Engineer: The surface this nanobody covers on its target, ribosome-binding factor A from Actinomycetota, is part helix and part loop. Here are the two starting chains, each numbered sequentially from its first residue, so the nanobody numbers follow no antibody scheme.

Target: MLLVNQRRNKPVRRGGPKYARTDRVKELIREIVATEIERMGDERLFSVAITGADVDNELAKAIVYFDVLDEEDLPTAQLALDENRYRFQKAFGEGTRMRRTPRFEFQLDASIGGASRIEKILGDIKASEQESN
Starting nanobody: EVQLQASGGGLVQAGGSLRLSCAASRSIGLFVIMGWYRQAPGKQRELVASIRLNGSTNYPDSVKGRFAISRDNAENTVYLQMNSLKPEDTAVYYCNTEDIDEEEFWGQGTQVTVSS

Here is the predicted structure of the unmutated complex.
């Protein structure tokens, strides 16, 4: 019968990567969000790169990490990402068969730039507080 | 229904090259890993190459340096460039994908024959 194996029967095989479900979801979130940013054409996001994601096993929440080319763009990029959260979640839901889509929360990727980037952010917060009086 | 269409197989002299392609019928969001396996008569189907969405690749030593996998996420297509082919590379080559739920999808296969 020509199409018997079209039920996706699993032939015996050697090799293949170990690739946990949570890692699969993380990589999919990154790809879908990055692709959607390219399609949006929102100039506030032109310098944004999606660098990764963390997700819980229940798929209730996902933290989507991003980086910006210029730190001055951070507040504007953060706002643009937050304003479009439902668009990104919709794009994820349309790209999968999952009944539920995690709630996306966007955070600057602190692992890029290391401790120097963190120290500069803290310094800017202190300067901003003094400046605003 | 997911369908995988593999092409590019054929007969080639030892030392030659072939490029396999495999297009998926659905969007990339279903295929977090794509790859190629091969099966010679009387042997188990074995991994030849795999590639994740993030571009990470995996090859067994038997093809490392001779074969290169790539993917085009926009076209839902995976490619296998096979160089320096040897008679022992003769097999049916199958493309394979896995989704986020670890469900596997397989193509029908394409014959590669390397003559000495």
């Amino acid at each position: 019968m020509l199409l018997v194996n079209q039920r996706r029967n699993k032939p015996v095989r050697r090799g293949g990567p170990k690739y946990a479900r949570t890692d699969r979801v993380k990589e999919l979130i990154r790809e879908i969000v990055a692709t959607e940013i390219e399609r949006m054409g929102d100039e506030r996001l032109f310098s944004v790169a999606i660098t990764g994601a963390d997700v819980d096993n229940e798929l209730a929440k996902a933290i989507v990490y991003f980086d910006v080319l210029d730190e001055e763009d951070l507040p504007t990029a953060q706002l643009a990402l937050d304003e479009n959260r439902y668009r990104f979640q919709k794009a994820f839901g349309e790209g999968t068969r999952m009944r539920r889509t995690p709630r996306f929360e966007f955070q600057l990727d602190a692992s890029i730039g290391g401790a120097s980037r963190i120290e500069k952010i803290l310094g800017d917060i202190k300067a901003s507080e003094q400046e605003s009086n | 229904e997911v369908q995988l269409q593999a092409s590019g197989g054929g007969l080639v002299q030892a030392g030659g090259s072939l490029r396999l392609s495999c297009a998926a019928s659905r969007s990339i969001g279903l295929f977090v890993i794509m790859g190629w396996y091969r099966q010679a008569p009387g042997k188990q189907r074995e991994l030849v190459a795999s590639i994740r969405l993030n571009g990470s690749t995996n090859y067994p030593d038997s093809v490392k340096g001779r074969f290169a996998i790539s993917r085009d996420n926009a076209e839902n297509t995976v490619y296998l460039q096979m160089n320096s082919l040897k008679p022992e590379d003769t097999a049916v080559y199958y493309c394979n994908t896995e989704d986020i739920d670890e469900e596997e999808f397989w193509g029908q296969g394409t014959q590669v024959t390397v003559s000495s």

What does the binder meet there?

Analyst: Mostly positive charge around an apolar strip. On the target, Arg13, Arg14, Arg21, Arg24 and Arg97 supply the charge, while Pro17, Tyr19, Val25, Leu28 and Met98 offer apolar or aromatic surface. Glu27 and Glu31 add a smaller acidic patch. The starting binder sets the acidic residues of its CDR3 against the arginines, with Ile100 among them on the apolar strip. Its CDR1 covers Pro17, Tyr19 and Leu28, and its CDR2 reaches Glu27 and Glu31. All of this, structures and outcomes alike, is computed from predicted complexes and judged at the interface; nothing here is measured.

Engineer: The first candidate is Ile33→Leu/Ile100→Val, one mutation in CDR1 and one in CDR3. How does it compare with the start?

Analyst: It is superior by the score, so it becomes the baseline. Leu33 keeps the contacts with the target's Pro17 and Tyr19. Val100 still touches Arg24, Val25, Leu28 and Met98, giving up only Thr96. Elsewhere, the binder's Ile28 now meets Arg97, and its Leu30 reaches Leu28 and Ile32. Those extra CDR1 contacts may account for the gain, but the two mutations are not separated.

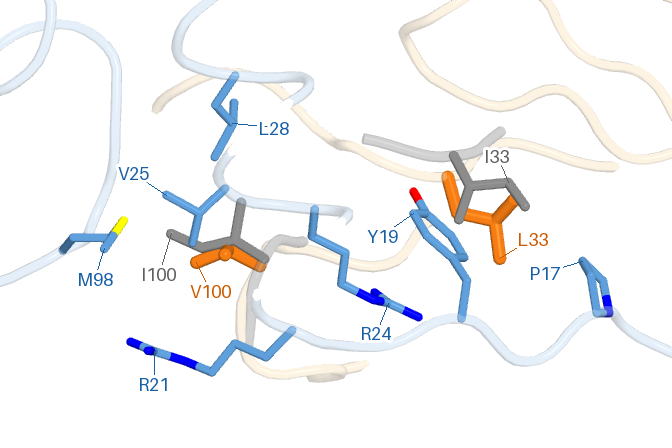
Close-up of Ile33→Leu/Ile100→Val, with the old side chains gray, the new ones orange and target residues including Pro17, Tyr19, Leu28 and Met98 blue. In every panel, a dashed line is a polar contact in that particular model; some don't hold up in repeat predictions, and the text doesn't count them.

Engineer: Next is Ile28→Leu in CDR1, on its own. What does the swap do?

Analyst: It is predicted to be harmless, with no real change by the score, and the baseline stays. Ile28 rests against the target's Arg97, and Leu28 makes only slight contact there. Two contacts from other binder residues also drop out, Leu30 with Ile32 and Leu47 with Gly16. Since the score hardly moves, these contacts probably contribute little.

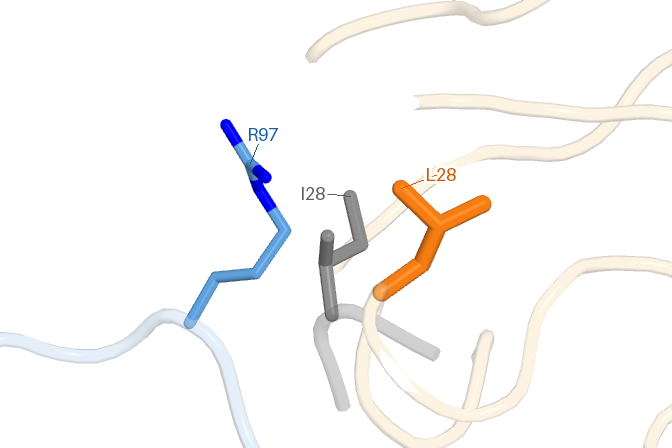
Close-up of Ile28→Leu beside the target's Arg97.

Engineer: Now Val32→Leu/Asn54→Asp, pairing CDR1 with CDR2. What is the result?

Analyst: The predicted effect is strongly negative, and the candidate is dropped. In the baseline, Val32 touches the target's Arg24 and Leu28, and its backbone hydrogen-bonds to Tyr19. Asn54 hydrogen-bonds to Glu27. With both mutations, the model finds no reliable placement for the binder. One possible reason is that Asp54 brings negative charge towards Glu27, though the larger Leu32 could equally be at fault.

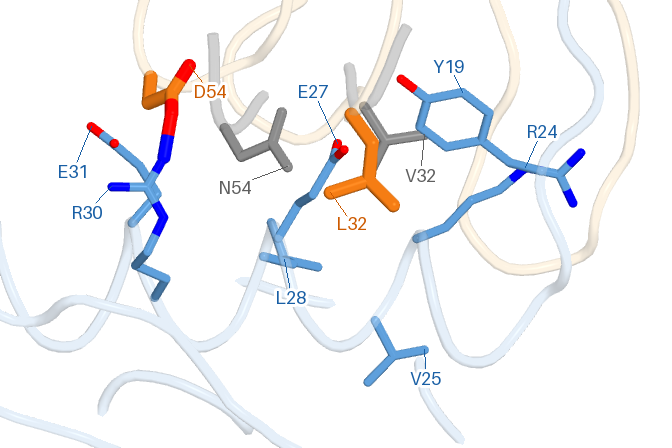
Close-up of Val32→Leu/Asn54→Asp, with target residues including Tyr19, Arg24, Glu27 and Leu28.

Engineer: Leu30→Gly/Leu33→Glu changes two CDR1 positions. How does that candidate fare?

Analyst: It is far inferior by the score, so the baseline holds. Leu30 covers the target's Leu28 and Ile32, and its backbone pairs with that of Gly95; Leu33 lies against Pro17 and Tyr19. The variant has no dependable pose. Glycine removes an apolar side chain and glutamate puts a charge where leucine met apolar surface. Either could hurt, and the pair cannot say which does.

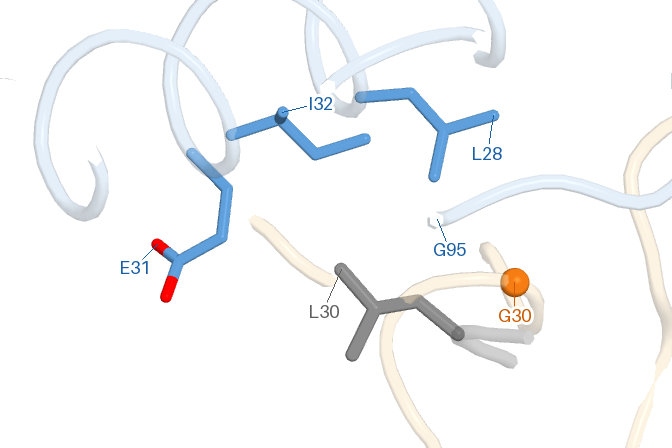
Close-up of Leu30→Gly, laid onto the earlier design's pose, with the target's Leu28, Glu31, Ile32 and Gly95.

Engineer: Leu30→Asn/Val100→Trp joins CDR1 to CDR3. Does the binder accept it?

Analyst: No, the modelled interaction gets much weaker, and the baseline is unchanged. Leu30 makes the contacts just described, while Val100 sits against the target's Arg24, Val25, Leu28 and Met98. Once both are replaced, the predicted arrangement is no longer trustworthy. Asparagine is polar where leucine was apolar, and tryptophan is much bulkier than valine, so each is a plausible cause.

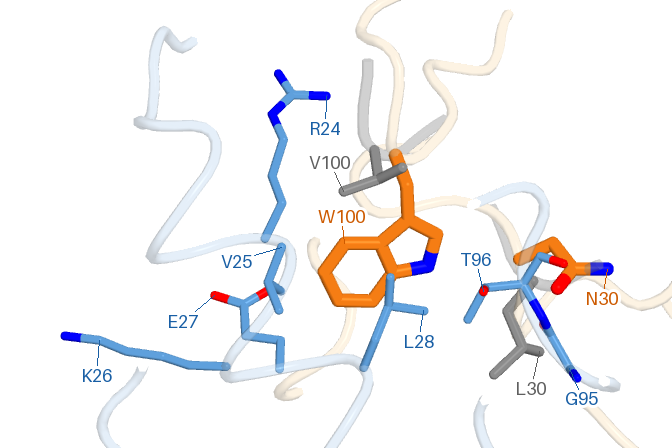
Close-up of Leu30→Asn/Val100→Trp, laid onto the earlier design's pose, with target residues including Arg24, Leu28 and Gly95.

Engineer: What if position 100 shrinks instead, with Val100→Ala alone?

Analyst: The score barely responds, so this mutation counts as harmless and the baseline remains. Ala100 keeps only Met98 of the four target residues that Val100 touches. The neighboring Asp101 gains a contact with Met98, while Leu30 loses Ile32 and Leu47 loses Gly16. It seems that a small apolar residue is enough here, even with fewer contacts.

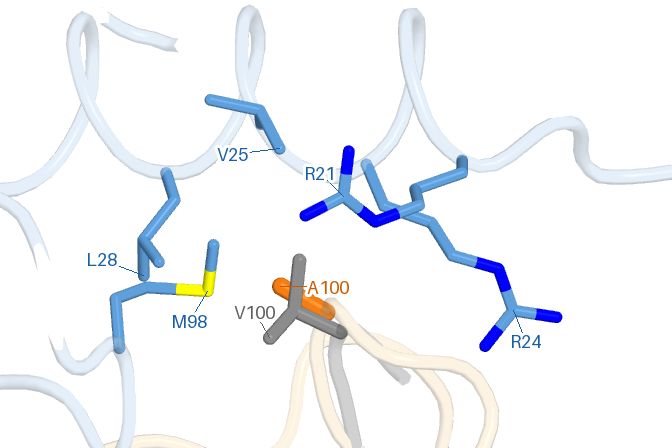
Close-up of Val100→Ala, with the target's Arg21, Arg24, Val25, Leu28 and Met98.

Engineer: Back in CDR1, Val32→Thr is tried by itself. What changes?

Analyst: The modelled interaction gets stronger, and this candidate is the new baseline. Thr32 keeps everything Val32 had, namely the backbone hydrogen bond to the target's Tyr19 and the contacts with Arg24 and Leu28. It also adds a hydrogen bond to Arg24. That polar bond, gained with little change in size, is the likely source of the improvement. Two minor contacts elsewhere disappear, Leu47 with Gly16 and Val100 with Arg24.

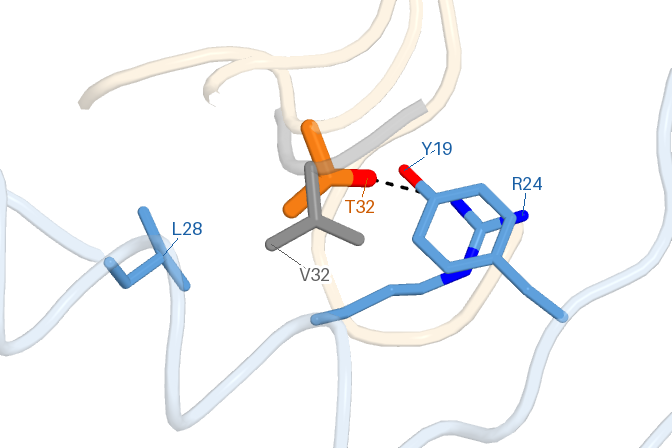
Close-up of Val32→Thr, with the target's Tyr19, Arg24 and Leu28.

Engineer: The next candidate, Asp99→Thr/Glu103→Arg, alters two acidic residues of CDR3. What follows?

Analyst: It is predicted to be very harmful, so the baseline is kept. Asp99 and Glu103 both form salt bridges with the target's Arg97, and the backbone of Asp99 hydrogen-bonds to Arg24. The variant yields no pose worth trusting. Threonine removes one negative charge and arginine reverses the other, so repulsion from Arg97 probably matters. The split between the two is unknown.

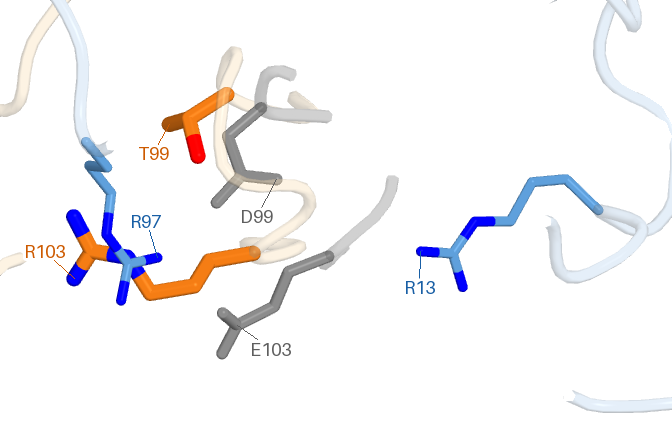
Close-up of Asp99→Thr/Glu103→Arg, laid onto the earlier design's pose, with the target's Arg13 and Arg97.

Engineer: Ile28→Phe/Leu33→Pro goes back to CDR1. How does it rank?

Analyst: Far below the baseline, which stays in place; the predicted effect is negative. Ile28 touches the target's Arg97 and Leu33 touches Pro17, and neither contact can be placed with confidence afterwards. Proline restricts the backbone, which could disturb the loop, while phenylalanine is larger than isoleucine. Ile28→Leu was neutral, but that does not clear phenylalanine, so the cause stays open.

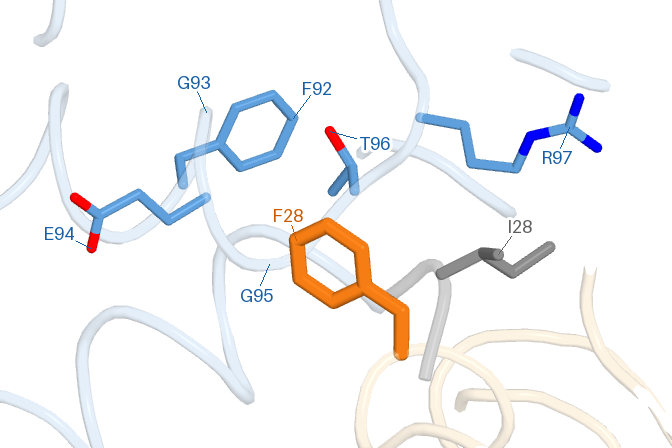
Close-up of Ile28→Phe, laid onto the earlier design's pose, with target residues including Phe92, Gly95 and Arg97.

Engineer: Ser50→Arg/Asn54→Lys adds two positive residues to CDR2. What does that do?

Analyst: It is inferior by the score, plainly though not drastically, and the baseline stands. Ser50 sits on the target's Pro17; Arg50 makes only faint contact with Arg14, Gly15 and Pro17. Lys54 still touches Glu27 but loses the hydrogen bond Asn54 makes. The binder also shifts, breaking the salt bridges from Glu98 to Arg13 and from Asp99 to Arg97. Added positive charge near an arginine-rich surface is a likely contributor.

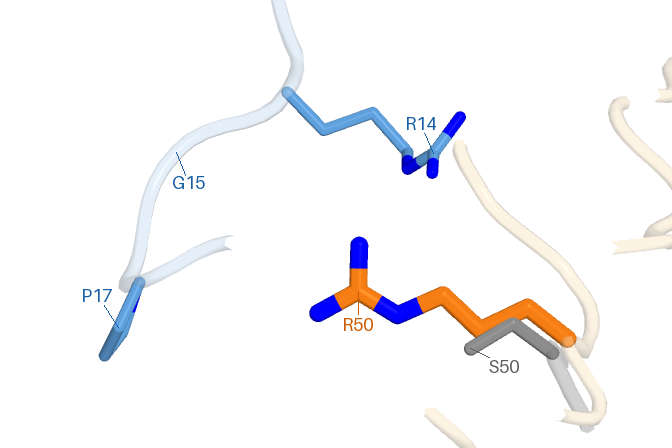
Close-up of Ser50→Arg, with the target's Arg14, Gly15 and Pro17.

Engineer: Position 100 again, now Val100→Tyr alone. Is an aromatic residue accepted?

Analyst: It is predicted to be harmful, by a wide margin, and the baseline does not change. Val100 contacts the target's Leu28 and Met98, and with tyrosine the complex cannot be modelled confidently. Alanine was tolerated here, so the larger, more polar side chain is probably the problem.

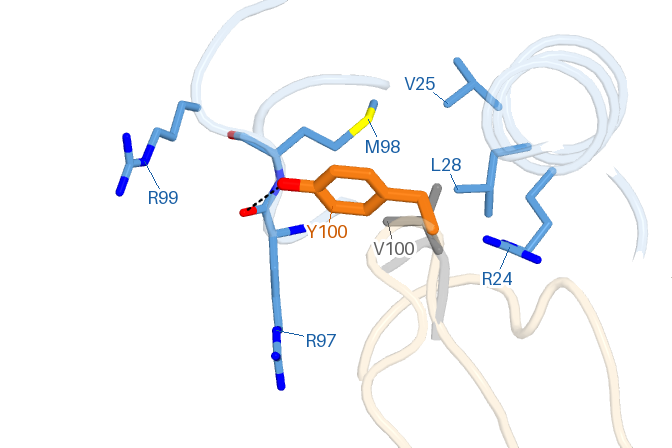
Close-up of Val100→Tyr, with target residues including Arg24, Leu28 and Met98.

Engineer: Asp101→Ser is a single mutation beside it in CDR3. What is its effect?

Analyst: Strongly negative by prediction, so the baseline survives. Asp101 forms a salt bridge with the target's Arg21. Serine is polar but uncharged and cannot replace that bridge, and no firm pose emerges. The lost charge is the simplest explanation.

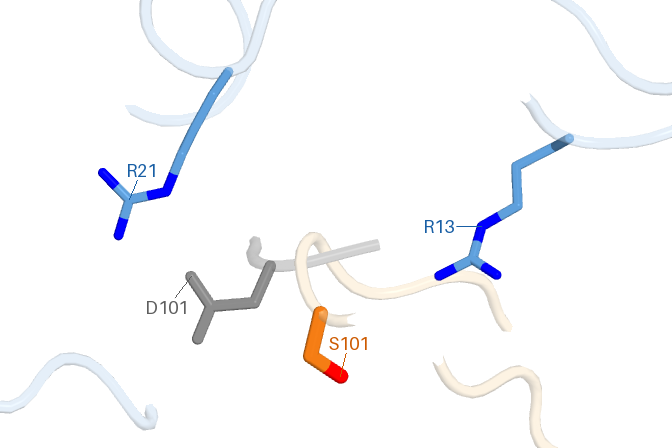
Close-up of Asp101→Ser, laid onto the earlier design's pose, with the target's Arg13 and Arg21.

Engineer: Asn54→Phe/Glu102→Asp combines CDR2 with CDR3. Where does it land?

Analyst: Far inferior by the score, and it is set aside. Phe54 touches more of the target than Asn54 does, reaching Glu27, Arg30 and Glu31, but it gives up the hydrogen bond to Glu27. Asp102 keeps the salt bridge with Arg24 without the closer side-chain contact of Glu102. Thr32 even gains a contact with Tyr19. These modest losses do not really explain so large a drop.

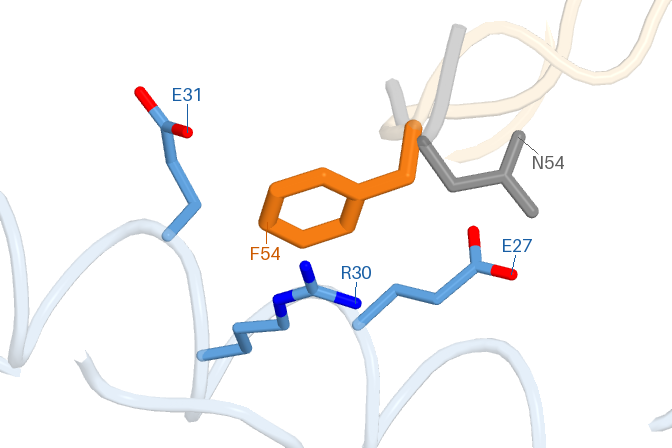
Close-up of Asn54→Phe, with the target's Glu27, Arg30 and Glu31.

Engineer: Leu53→Met swaps one apolar residue of CDR2 for another. What happens?

Analyst: The modelled interaction gets much weaker, and the baseline is retained. Leu53 lies against the target's Glu27, Leu28 and Glu31. Methionine is also apolar and of similar size, yet the prediction loses its grip on the complex. The contacts offer no clear reason.

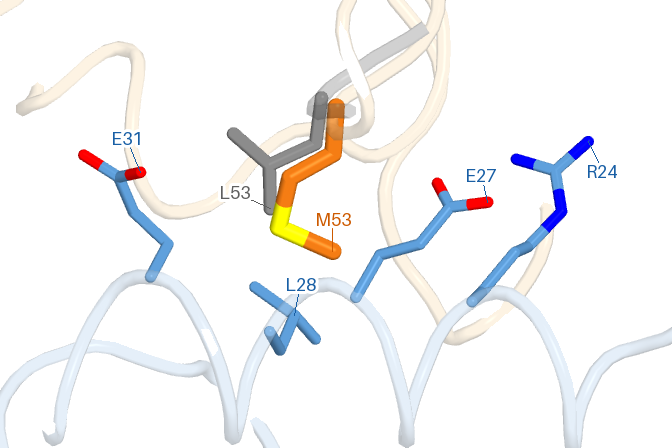
Close-up of Leu53→Met, laid onto the earlier design's pose, with the target's Arg24, Glu27, Leu28 and Glu31.

Engineer: Glu98→Ile/Glu104→Trp replaces two acids in CDR3. How does it do?

Analyst: It is predicted to be severely harmful, leaving the baseline as it was. Glu98 bridges the target's Arg13 and Arg24, and Glu104 rests on Arg13. In the variant the binder sits differently: Ile98 has no lasting contact with the target, and Trp104 only grazes Leu74. Removing two negative charges that face arginines likely weakens the original placement, but their shares are not resolved.

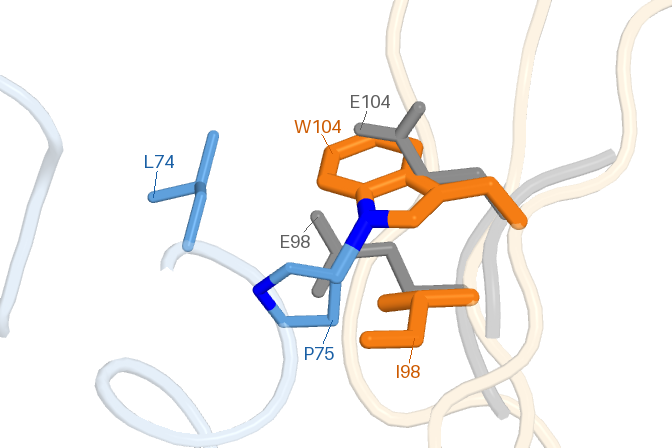
Close-up of Glu98→Ile/Glu104→Trp, with the old binder laid onto the new pose and the target's Leu74 and Pro75.

Engineer: Glu102→Lys reverses a charge in CDR3. What does the prediction say?

Analyst: It puts this candidate far below the baseline, which is kept. Glu102 both touches the target's Arg24 and forms a salt bridge with it. Lysine would set positive charge against positive charge, which probably explains why no credible pose remains.

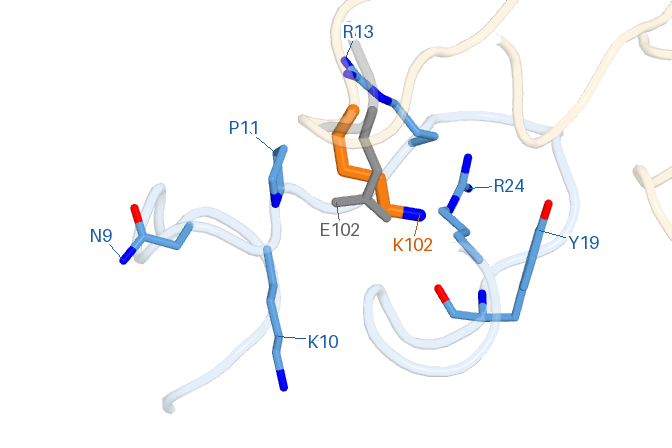
Close-up of Glu102→Lys, laid onto the earlier design's pose, with target residues including Arg13, Tyr19 and Arg24.

Engineer: And Gly29→Asn/Val100→Glu, spanning CDR1 and CDR3?

Analyst: The predicted effect is negative and large, so the baseline stays. Gly29 only skims the target's Gly95 and Thr96, while Val100 sits on Leu28 and Met98. The variant's placement is too uncertain to read. A charged glutamate suits that apolar contact poorly, though Gly29→Asn may contribute as well.

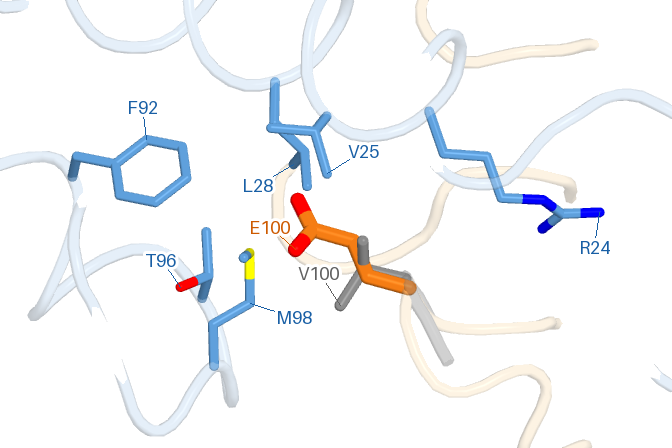
Close-up of Val100→Glu, laid onto the earlier design's pose, with target residues including Arg24, Leu28 and Met98.

Engineer: Which design is the overall best, then?

Analyst: The one carrying Ile33→Leu, Ile100→Val and Val32→Thr. It is far superior to the start by the score, although its predicted interface is only moderately confident.

Final nanobody: EVQLQASGGGLVQAGGSLRLSCAASRSIGLFTLMGWYRQAPGKQRELVASIRLNGSTNYPDSVKGRFAISRDNAENTVYLQMNSLKPEDTAVYYCNTEDVDEEEFWGQGTQVTVSS

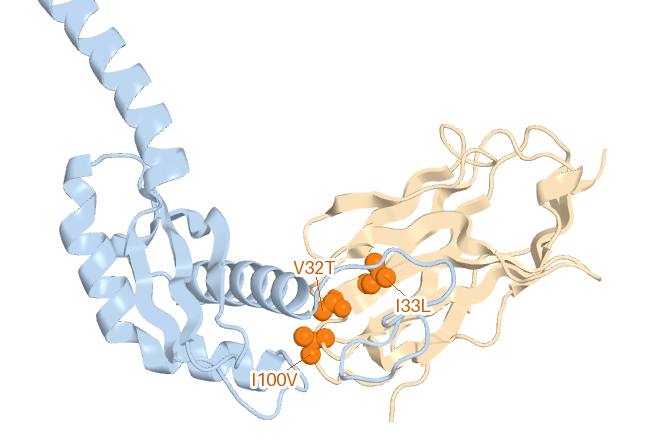
The whole final complex, with the target pale blue, the binder pale orange and the side chains that differ from the start shown as orange spheres.

Engineer: What does this target want from a binder?

Analyst: The predictions favor an acidic CDR3 facing the target's arginines. Asp101 with Arg21 and Glu102 with Arg24 have the clearest support, since Asp101→Ser and Glu102→Lys each fail alone. Glu98, Asp99, Glu103 and Glu104 also face arginines, but they were changed only in pairs, so their separate weights are unknown.

Amid those acids, position 100 favors a small apolar side chain. Valine and alanine score alike, tyrosine alone is strongly disfavored, and tryptophan and glutamate appear only in failing pairs.

In CDR1, Thr32 is the best-supported choice, meeting Tyr19, Arg24 and Leu28. Leucine at 30 and 33 suits the apolar surface, with the caution that every replacement tried there came with a second mutation. Position 28 takes isoleucine or leucine equally well.

In CDR2, Leu53 is worth keeping, as even methionine is predicted to be costly. Asn54 is a sensible partner for Glu27, though its aspartate, lysine and phenylalanine replacements were all tested in pairs. Arg52 forms a salt bridge with Glu27 and was never varied.

What to avoid is positive charge facing the arginines, bulk or charge at position 100, and the loss of CDR3 acids. Whether any of these designs really binds remains unknown.